Minibinder design against a carboxymuconolactone decarboxylase-like protein

A lysine projects from a helix of this carboxymuconolactone decarboxylase-like domain-containing protein, bringing a positive charge to the edge of a site lined with aromatic residues and methionines. The starting design, a 67-residue minibinder, met this site mainly with its second and third helices. All structures and outcomes described here come from a structural model, and are plausible predictions that have not been checked by experiment.

Target sequence: MSNRIDYTKVSPDIYKAFGAVHASIHKSGLPKQLVDLVYLRVSQINGCAFCIDMHSRDLLNNGLAVDKLVLVPVWHDAGAVFSARERSALAWAEVVTRVADTGVPDTAYDAVATEFSDKEVADLTYAIGLMNAFNRLGVSFRVPPAAAAAAHA

Starting binder sequence: MTKRERRVKRLAKELIKEGISKSRAYKSAKEAVVMDEELGRLSDGDLTEEEMEDLQNHAFLVNWHNQ

Folding the sequences together gives this model.
């Protein structure tokens, strides 16, 4: 039976430092639903079950239609279900998350810069970086989704 | 009311202002306060502005993490 460490209790000071980053992104002025969609897509790419469960619940609890939620992994083919700004943010999230494969080419940068200000692009990229970090923690330490805890109750 | 209870109540009120439900705000605030007290991160007196800000960030993360 493999139970890995709880990084939040074993190394709480570094976990708390991420709190300042999270709070700053929350206060950045980026729309909350936009950021949560990006968090979900990044988490899907990285395969973090804990993070997918958490962001999906938060999106639903804040009014995202389930029909839109299920299309996030395939937003490219979902047409106008996602707005121009949403499509641009999701595309940016994918290319940055896969940085080792994509190199984040000029075409991707030019596309996101069309829809977002310099500050918004920077903040969005910080959000993507933060979620990539949390996804790595969640996967590396096998953090189960809340749904798994409820299934055993 | 104990010092811990006052800290938790003050912190939870700030989380409620940010839109967190009362139940979740108190749960997250308690977790953050208890952790910071056990780590020795809080002075003995009333919370300073800096301590309050750090606790708000910490509790906000705890709430997010425990969604």
């Amino acid at each position: 039976m493999s139970n890995r460490i709880d990084y939040t209790k074993v190394s709480p000071d570094i976990y708390k430092a991420f709190g300042a980053v999270h709070a700053s992104i929350h206060k950045s002025g980026l729309p909350k639903q936009l950021v949560d969609l990006v968090y979900l897509r990044v988490s899907q790419i990285n395969g973090c079950a804990f993070c997918i469960d958490m962001h999906s619940r938060d999106l639903l609890n804040n009014g995202l239609a389930v029909d839109k939620l299920v299309l996030v992994p395939v937003w490219h083919d979902a047409g106008a279900v996602f707005s121009a700004r949403e499509r641009s943010a999701l595309a940016w999230a994918e290319v940055v998350t896969r940085v080792a494969d994509t190199g984040v080419p000029d075409t991707a940068y030019d596309a996101v810069a069309t829809e977002f200000s310099d500050k918004e692009v920077a903040d969005l990229t910080y959000a993507i970086g933060l979620m990539n970090a949390f996804n790595r923690l969640g996967v590396s330490f096998r953090v189960p989704p809340a749904a798994a805890a409820a299934a055993h109750a | 009311m104990t010092k811990r209870e006052r800290r938790v109540k003050r912190l939870a009120k700030e989380l409620i202002k940010e839109g967190i439900s009362k139940s979740r705000a108190y749960k997250s605030a308690k977790e953050a306060v208890v952790m910071d007290e056990e780590l020795g991160r809080l002075s003995d007196g009333d919370l300073t502005e800096e301590e309050m800000e750090d606790l708000q960030n910490h509790a906000f993360l705890v709430n997010w993490h425990n969604q």

At the outset the lysine, target K16, formed a salt bridge with binder D36 and lay close to the like charge of binder R41. Nearby, binder L61, W64 and H65 lay against a surface that included target Y15, F50, M54 and F134. Each round altered the current lead, meaning the best design so far, and was compared with it.

Round 1. E18D, in the binder's first helix, made little difference to the calculation. The glutamate had no steady contact with the target, and the shorter aspartate only grazed target H26. Keeping the same charge at such a peripheral position probably altered little, and the starting design remained the current lead.

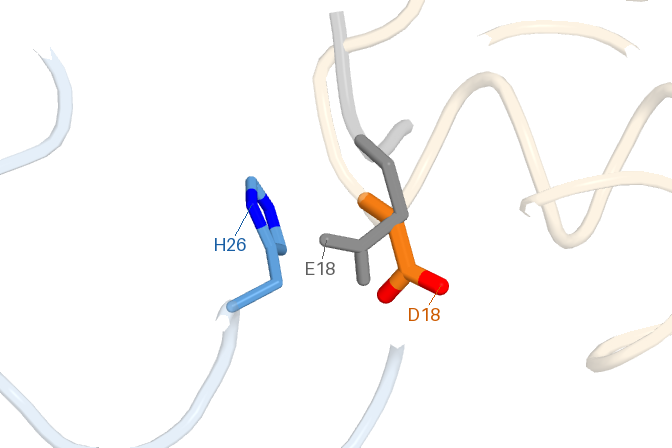
E18D near target H26, with the old side chain in gray, the new one in orange and target residues in blue. The close-ups each come from a single predicted structure, whose polar contacts are dashed; only those that persist from model to model count as bonds in the text.

Round 2. H65M, in the third helix, was favored by the calculation and was carried forward. The histidine had rested against target Y15 and F50, whereas methionine reached F50, M54 and F134. Binder L61 meanwhile lost its contact with target H22. A flexible, nonpolar chain probably suited this hydrophobic recess better than a polar ring.

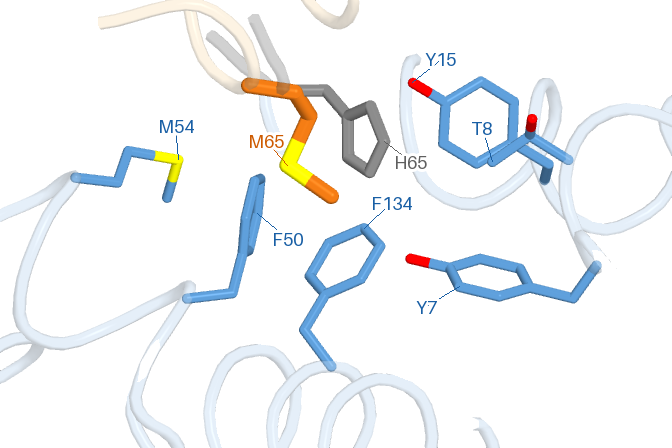
H65M with target Y7, T8, Y15, F50, M54 and F134.

Round 3. The calculation was indifferent to M35A, in the second helix. Methionine had only brushed target T8 and P12, and alanine made no lasting contact. These glancing interactions apparently contributed little. The current lead kept M35.

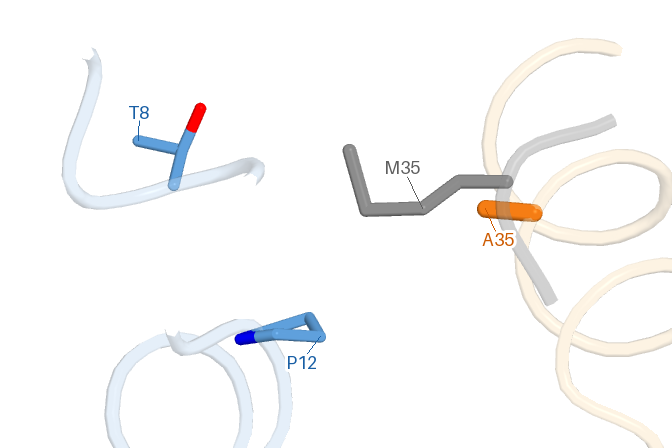
M35A beside target T8 and P12.

Round 4. L39M in the second helix and H58F in the third were favored as a pair, and both entered the current lead. Methionine lay on target P12, as leucine had. Phenylalanine kept the histidine's contact with target K16 and added Y15, plausibly because a nonpolar ring can cover both a tyrosine and the hydrocarbon stem of a lysine. Binder D36, N57 and L61 also gained packing against target K16, A23 and F18, respectively. The round could not separate the contributions of the two changes.

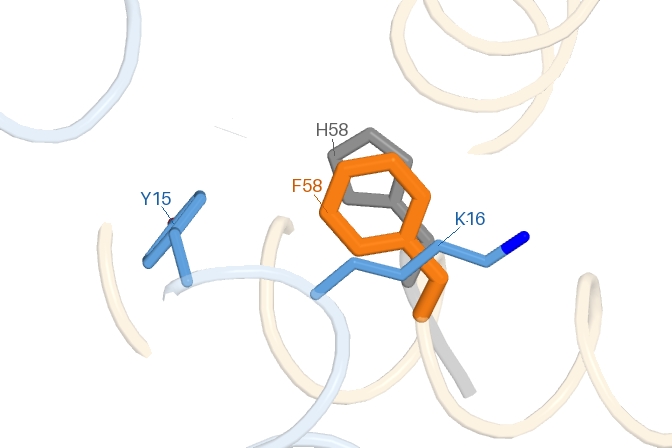
H58F against target Y15 and K16.

Round 5. The calculation favored D36S, in the second helix, and serine was retained. Aspartate had packed against target K16 and formed a salt bridge with it. Serine made a hydrogen bond instead, while binder N57 gained contact with target G19. A small, neutral partner may have let the helices settle together more comfortably, although the contacts alone did not show why this outweighed a charge pair.

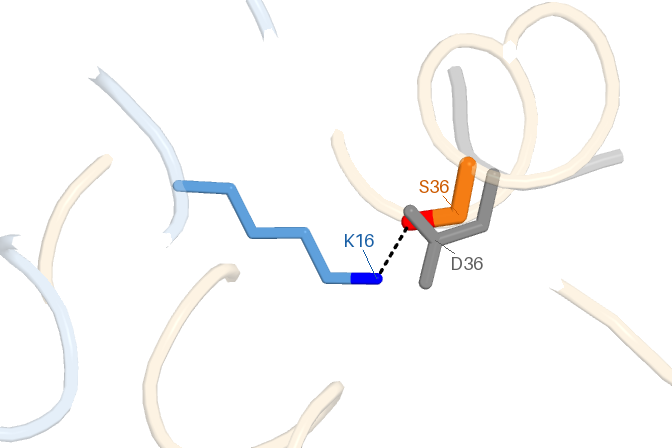
D36S beside target K16.

Round 6. D54L, in the third helix, was strongly disfavored and was discarded. Aspartate had made only fleeting contact with target K16, and leucine found no steady partner. Yet the binder shifted on the target, and its M35, N57 and F60 lost contact with target Y15, G19 and A23, respectively. The aspartate may have helped to position the helix, a role that its sparse contacts would not reveal.

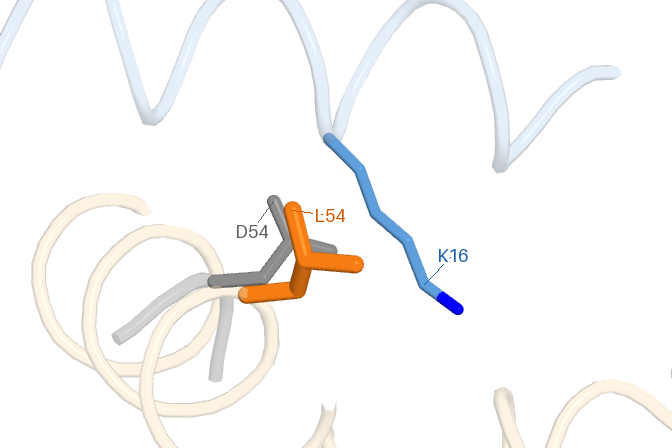
D54L near target K16.

Round 7. F58L was heavily disfavored by the calculation, so phenylalanine stayed. Leucine still touched target Y15 and K16, but the hydrogen bond from binder S36 to target K16 disappeared. Binder N57 also parted from target A23, and binder L61 from target F18. Hydrophobicity alone thus seemed insufficient, perhaps because a branched chain could not support the surrounding contacts as a broad, flat ring did.

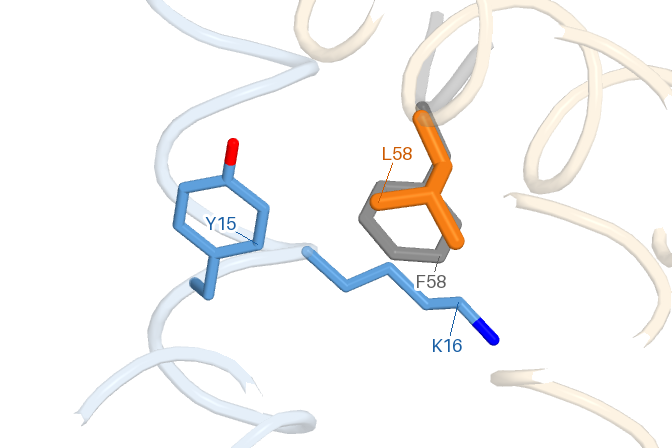
F58L against target Y15 and K16.

Round 8. The calculation strongly disfavored F58A, which was not kept. Alanine retained target K16 but could not reach Y15, and binder N57 lost target A23. Binder M35 gained contact with target P12 and K16, and binder M39 with K16. The methionines may have moved toward the vacated space, but they did not make up for the missing ring.

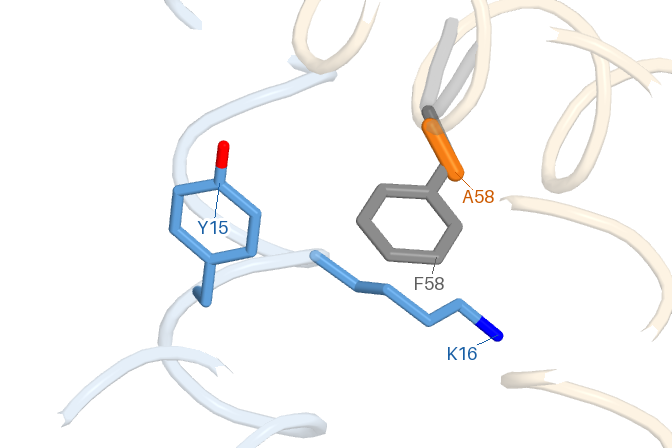
F58A with target Y15 and K16.

Round 9. Q67A, at the binder's C-terminus, was neither favored nor disfavored. Glutamine had packed against target M54, while alanine only skimmed M54 and R57. Losing that packing at the end of the chain appeared to cost little, and the current lead was unchanged.

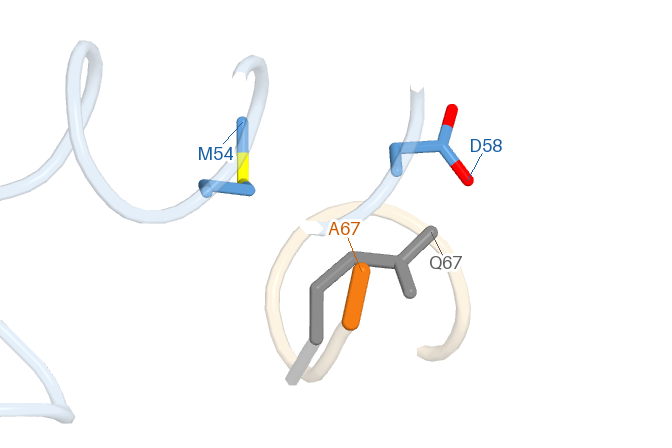
Q67A near target M54 and D58.

Round 10. R41Q, in the loop after the second helix, was favored by the calculation and became part of the current lead. Arginine had formed a salt bridge with target D13, whereas glutamine hydrogen-bonded to target K16. A neutral amide can accept a hydrogen bond from lysine without bringing another positive charge near it, which may have been worth more than the lost bridge.

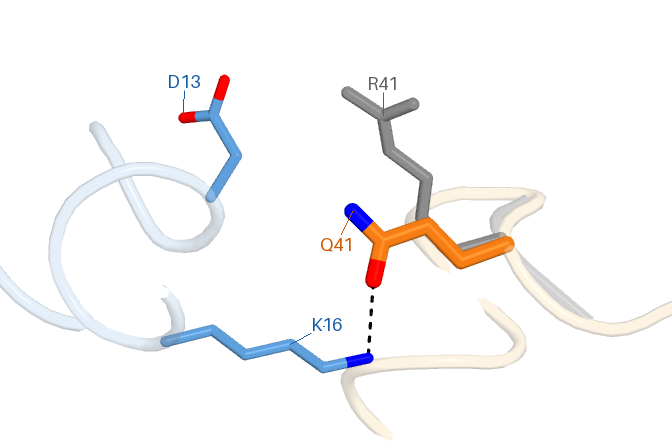
R41Q with target D13 and K16.

Round 11. Q67N left the calculation essentially unmoved and was not adopted. Glutamine had lain against target M54 and D58. The shorter asparagine kept D58, gave up M54 and made a backbone hydrogen bond with target R57. As with alanine, different contacts at the terminus gave a similar result, suggesting a tolerant position.

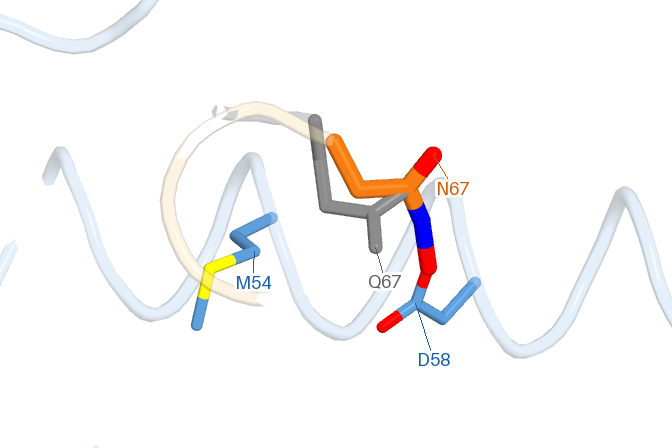
Q67N near target M54 and D58.

Round 12. M65W was disfavored by the calculation, and methionine was kept. Tryptophan touched target Y15, F50, M54 and F134, as methionine did in the current lead, and added a hydrogen bond to target Y7. The contacts therefore did not explain the setback. Possibly the large, rigid ring fitted the recess less easily than a chain that could bend.

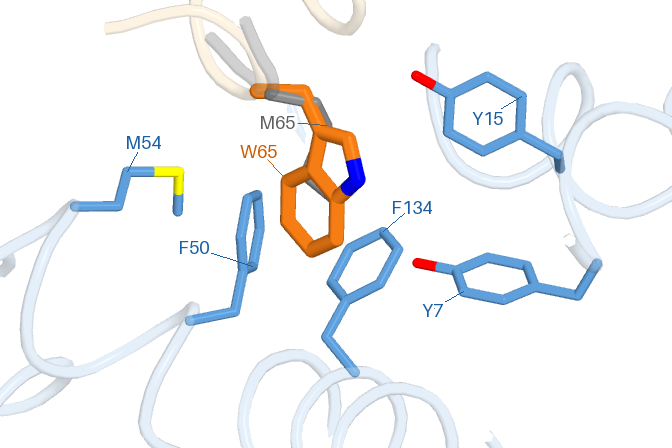
M65W among target Y7, Y15, F50, M54 and F134.

Round 13. For F60S, in the third helix, the calculation showed no clear preference. Phenylalanine had spread across target H22, A23 and H26, and serine replaced this packing with a hydrogen bond to H22. The histidine-flanked patch seemed able to accept either a ring or a small polar group. F60 remained in the current lead.

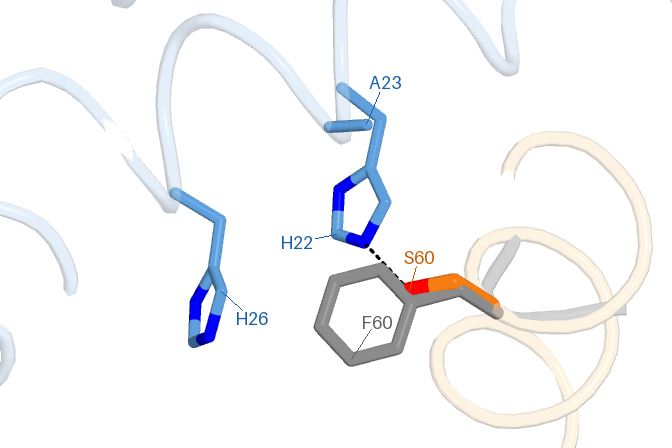
F60S beside target H22, A23 and H26.

Round 14. F58N was strongly disfavored and was set aside. Asparagine touched target K16 but not Y15, while binder N57 lost target G19 and binder L61 lost target F18. New packing of binder M35 on target K16 and a hydrogen bond from binder Q41 to target D13 did not compensate. Like leucine and alanine, the amide probably lacked the broad nonpolar face that suited this position.

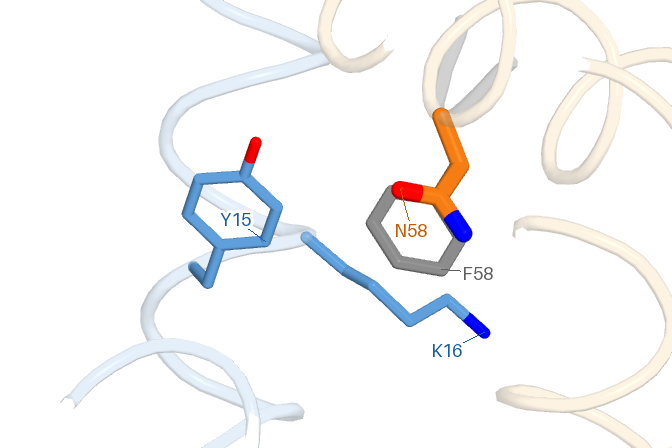
F58N with target Y15 and K16.

Round 15. E31L in the second helix and L61V in the third were together heavily disfavored, and neither was kept. Glutamate had only grazed target K9, and its replacement made no steady contact. Valine kept target Y15, G19 and H22 but fell short of F18 and F134. Binder S36 lost its hydrogen bond to target K16, and binder N57 left target G19 and A20, although binder Q41 gained a hydrogen bond to target D13. Shortening residue 61 offered a plausible explanation, but E31L could also have contributed.

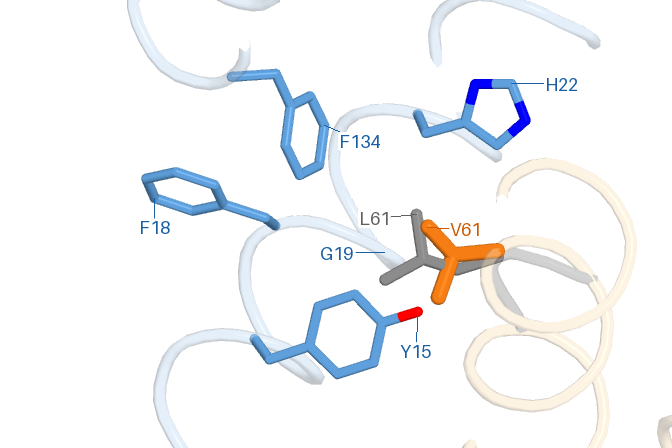
L61V among target Y15, F18, G19, H22 and F134.

Round 16. The calculation strongly disfavored the combination of L61A and M65T, leaving the current lead as it was. Alanine retained only target G19 from leucine's broad footprint. Threonine hydrogen-bonded to target Y15 but gave up methionine's packing on Y15, F50, M54 and F134. Binder S36 again lost its bond to target K16, and binder N57 its contacts with target G19 and A20. The smaller side chains probably left the hydrophobic surface underfilled, though their separate effects were unresolved.

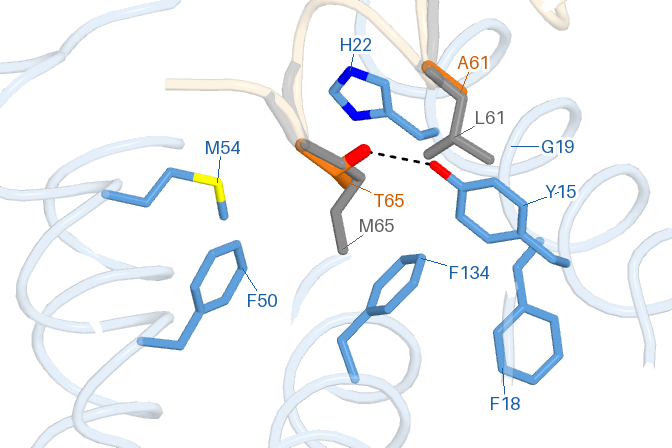
L61A and M65T with target Y15, F18, G19, H22, F50, M54 and F134.

The best design overall was the one reached in round 10, carrying D36S, L39M, R41Q, H58F and H65M. The calculation strongly favored it over the starting design and predicted its interface with confidence.

Final binder sequence: MTKRERRVKRLAKELIKEGISKSRAYKSAKEAVVMSEEMGQLSDGDLTEEEMEDLQNFAFLVNWMNQ

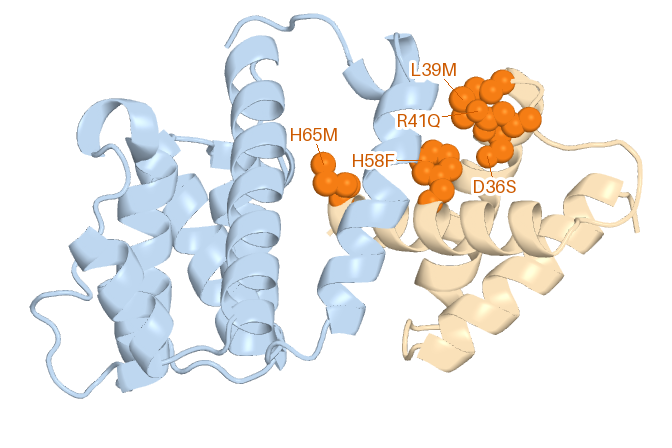
The final complex, with the target in pale blue, the binder in pale orange and side chains that differ from the start as orange spheres.

For this target, the predictions favor a binder whose third helix presents well-fitted hydrophobic side chains. They call for phenylalanine at binder position 58, against target Y15 and K16, and flexible methionine at 65, against target Y15, F50, M54 and F134. Leucine at 61 appears to supply the reach to target F18 and F134, although it was varied only alongside other changes. Binder W64 lay against target H22, Y39, M54, H55, M131 and F134, and binder N57 against target G19, A20 and A23, but neither was varied.

Around target K16, the predictions favor neutral hydrogen-bonding partners, serine at binder position 36 and glutamine at 41, with methionine at 39 packing alongside. Binder positions 18, 35, 60 and 67 tolerated the changes tried. The calculation argues against leucine, alanine or asparagine at 58, tryptophan at 65, shrinking 61 and 65 together, and replacing binder D54 with leucine, even though that aspartate scarcely met the target.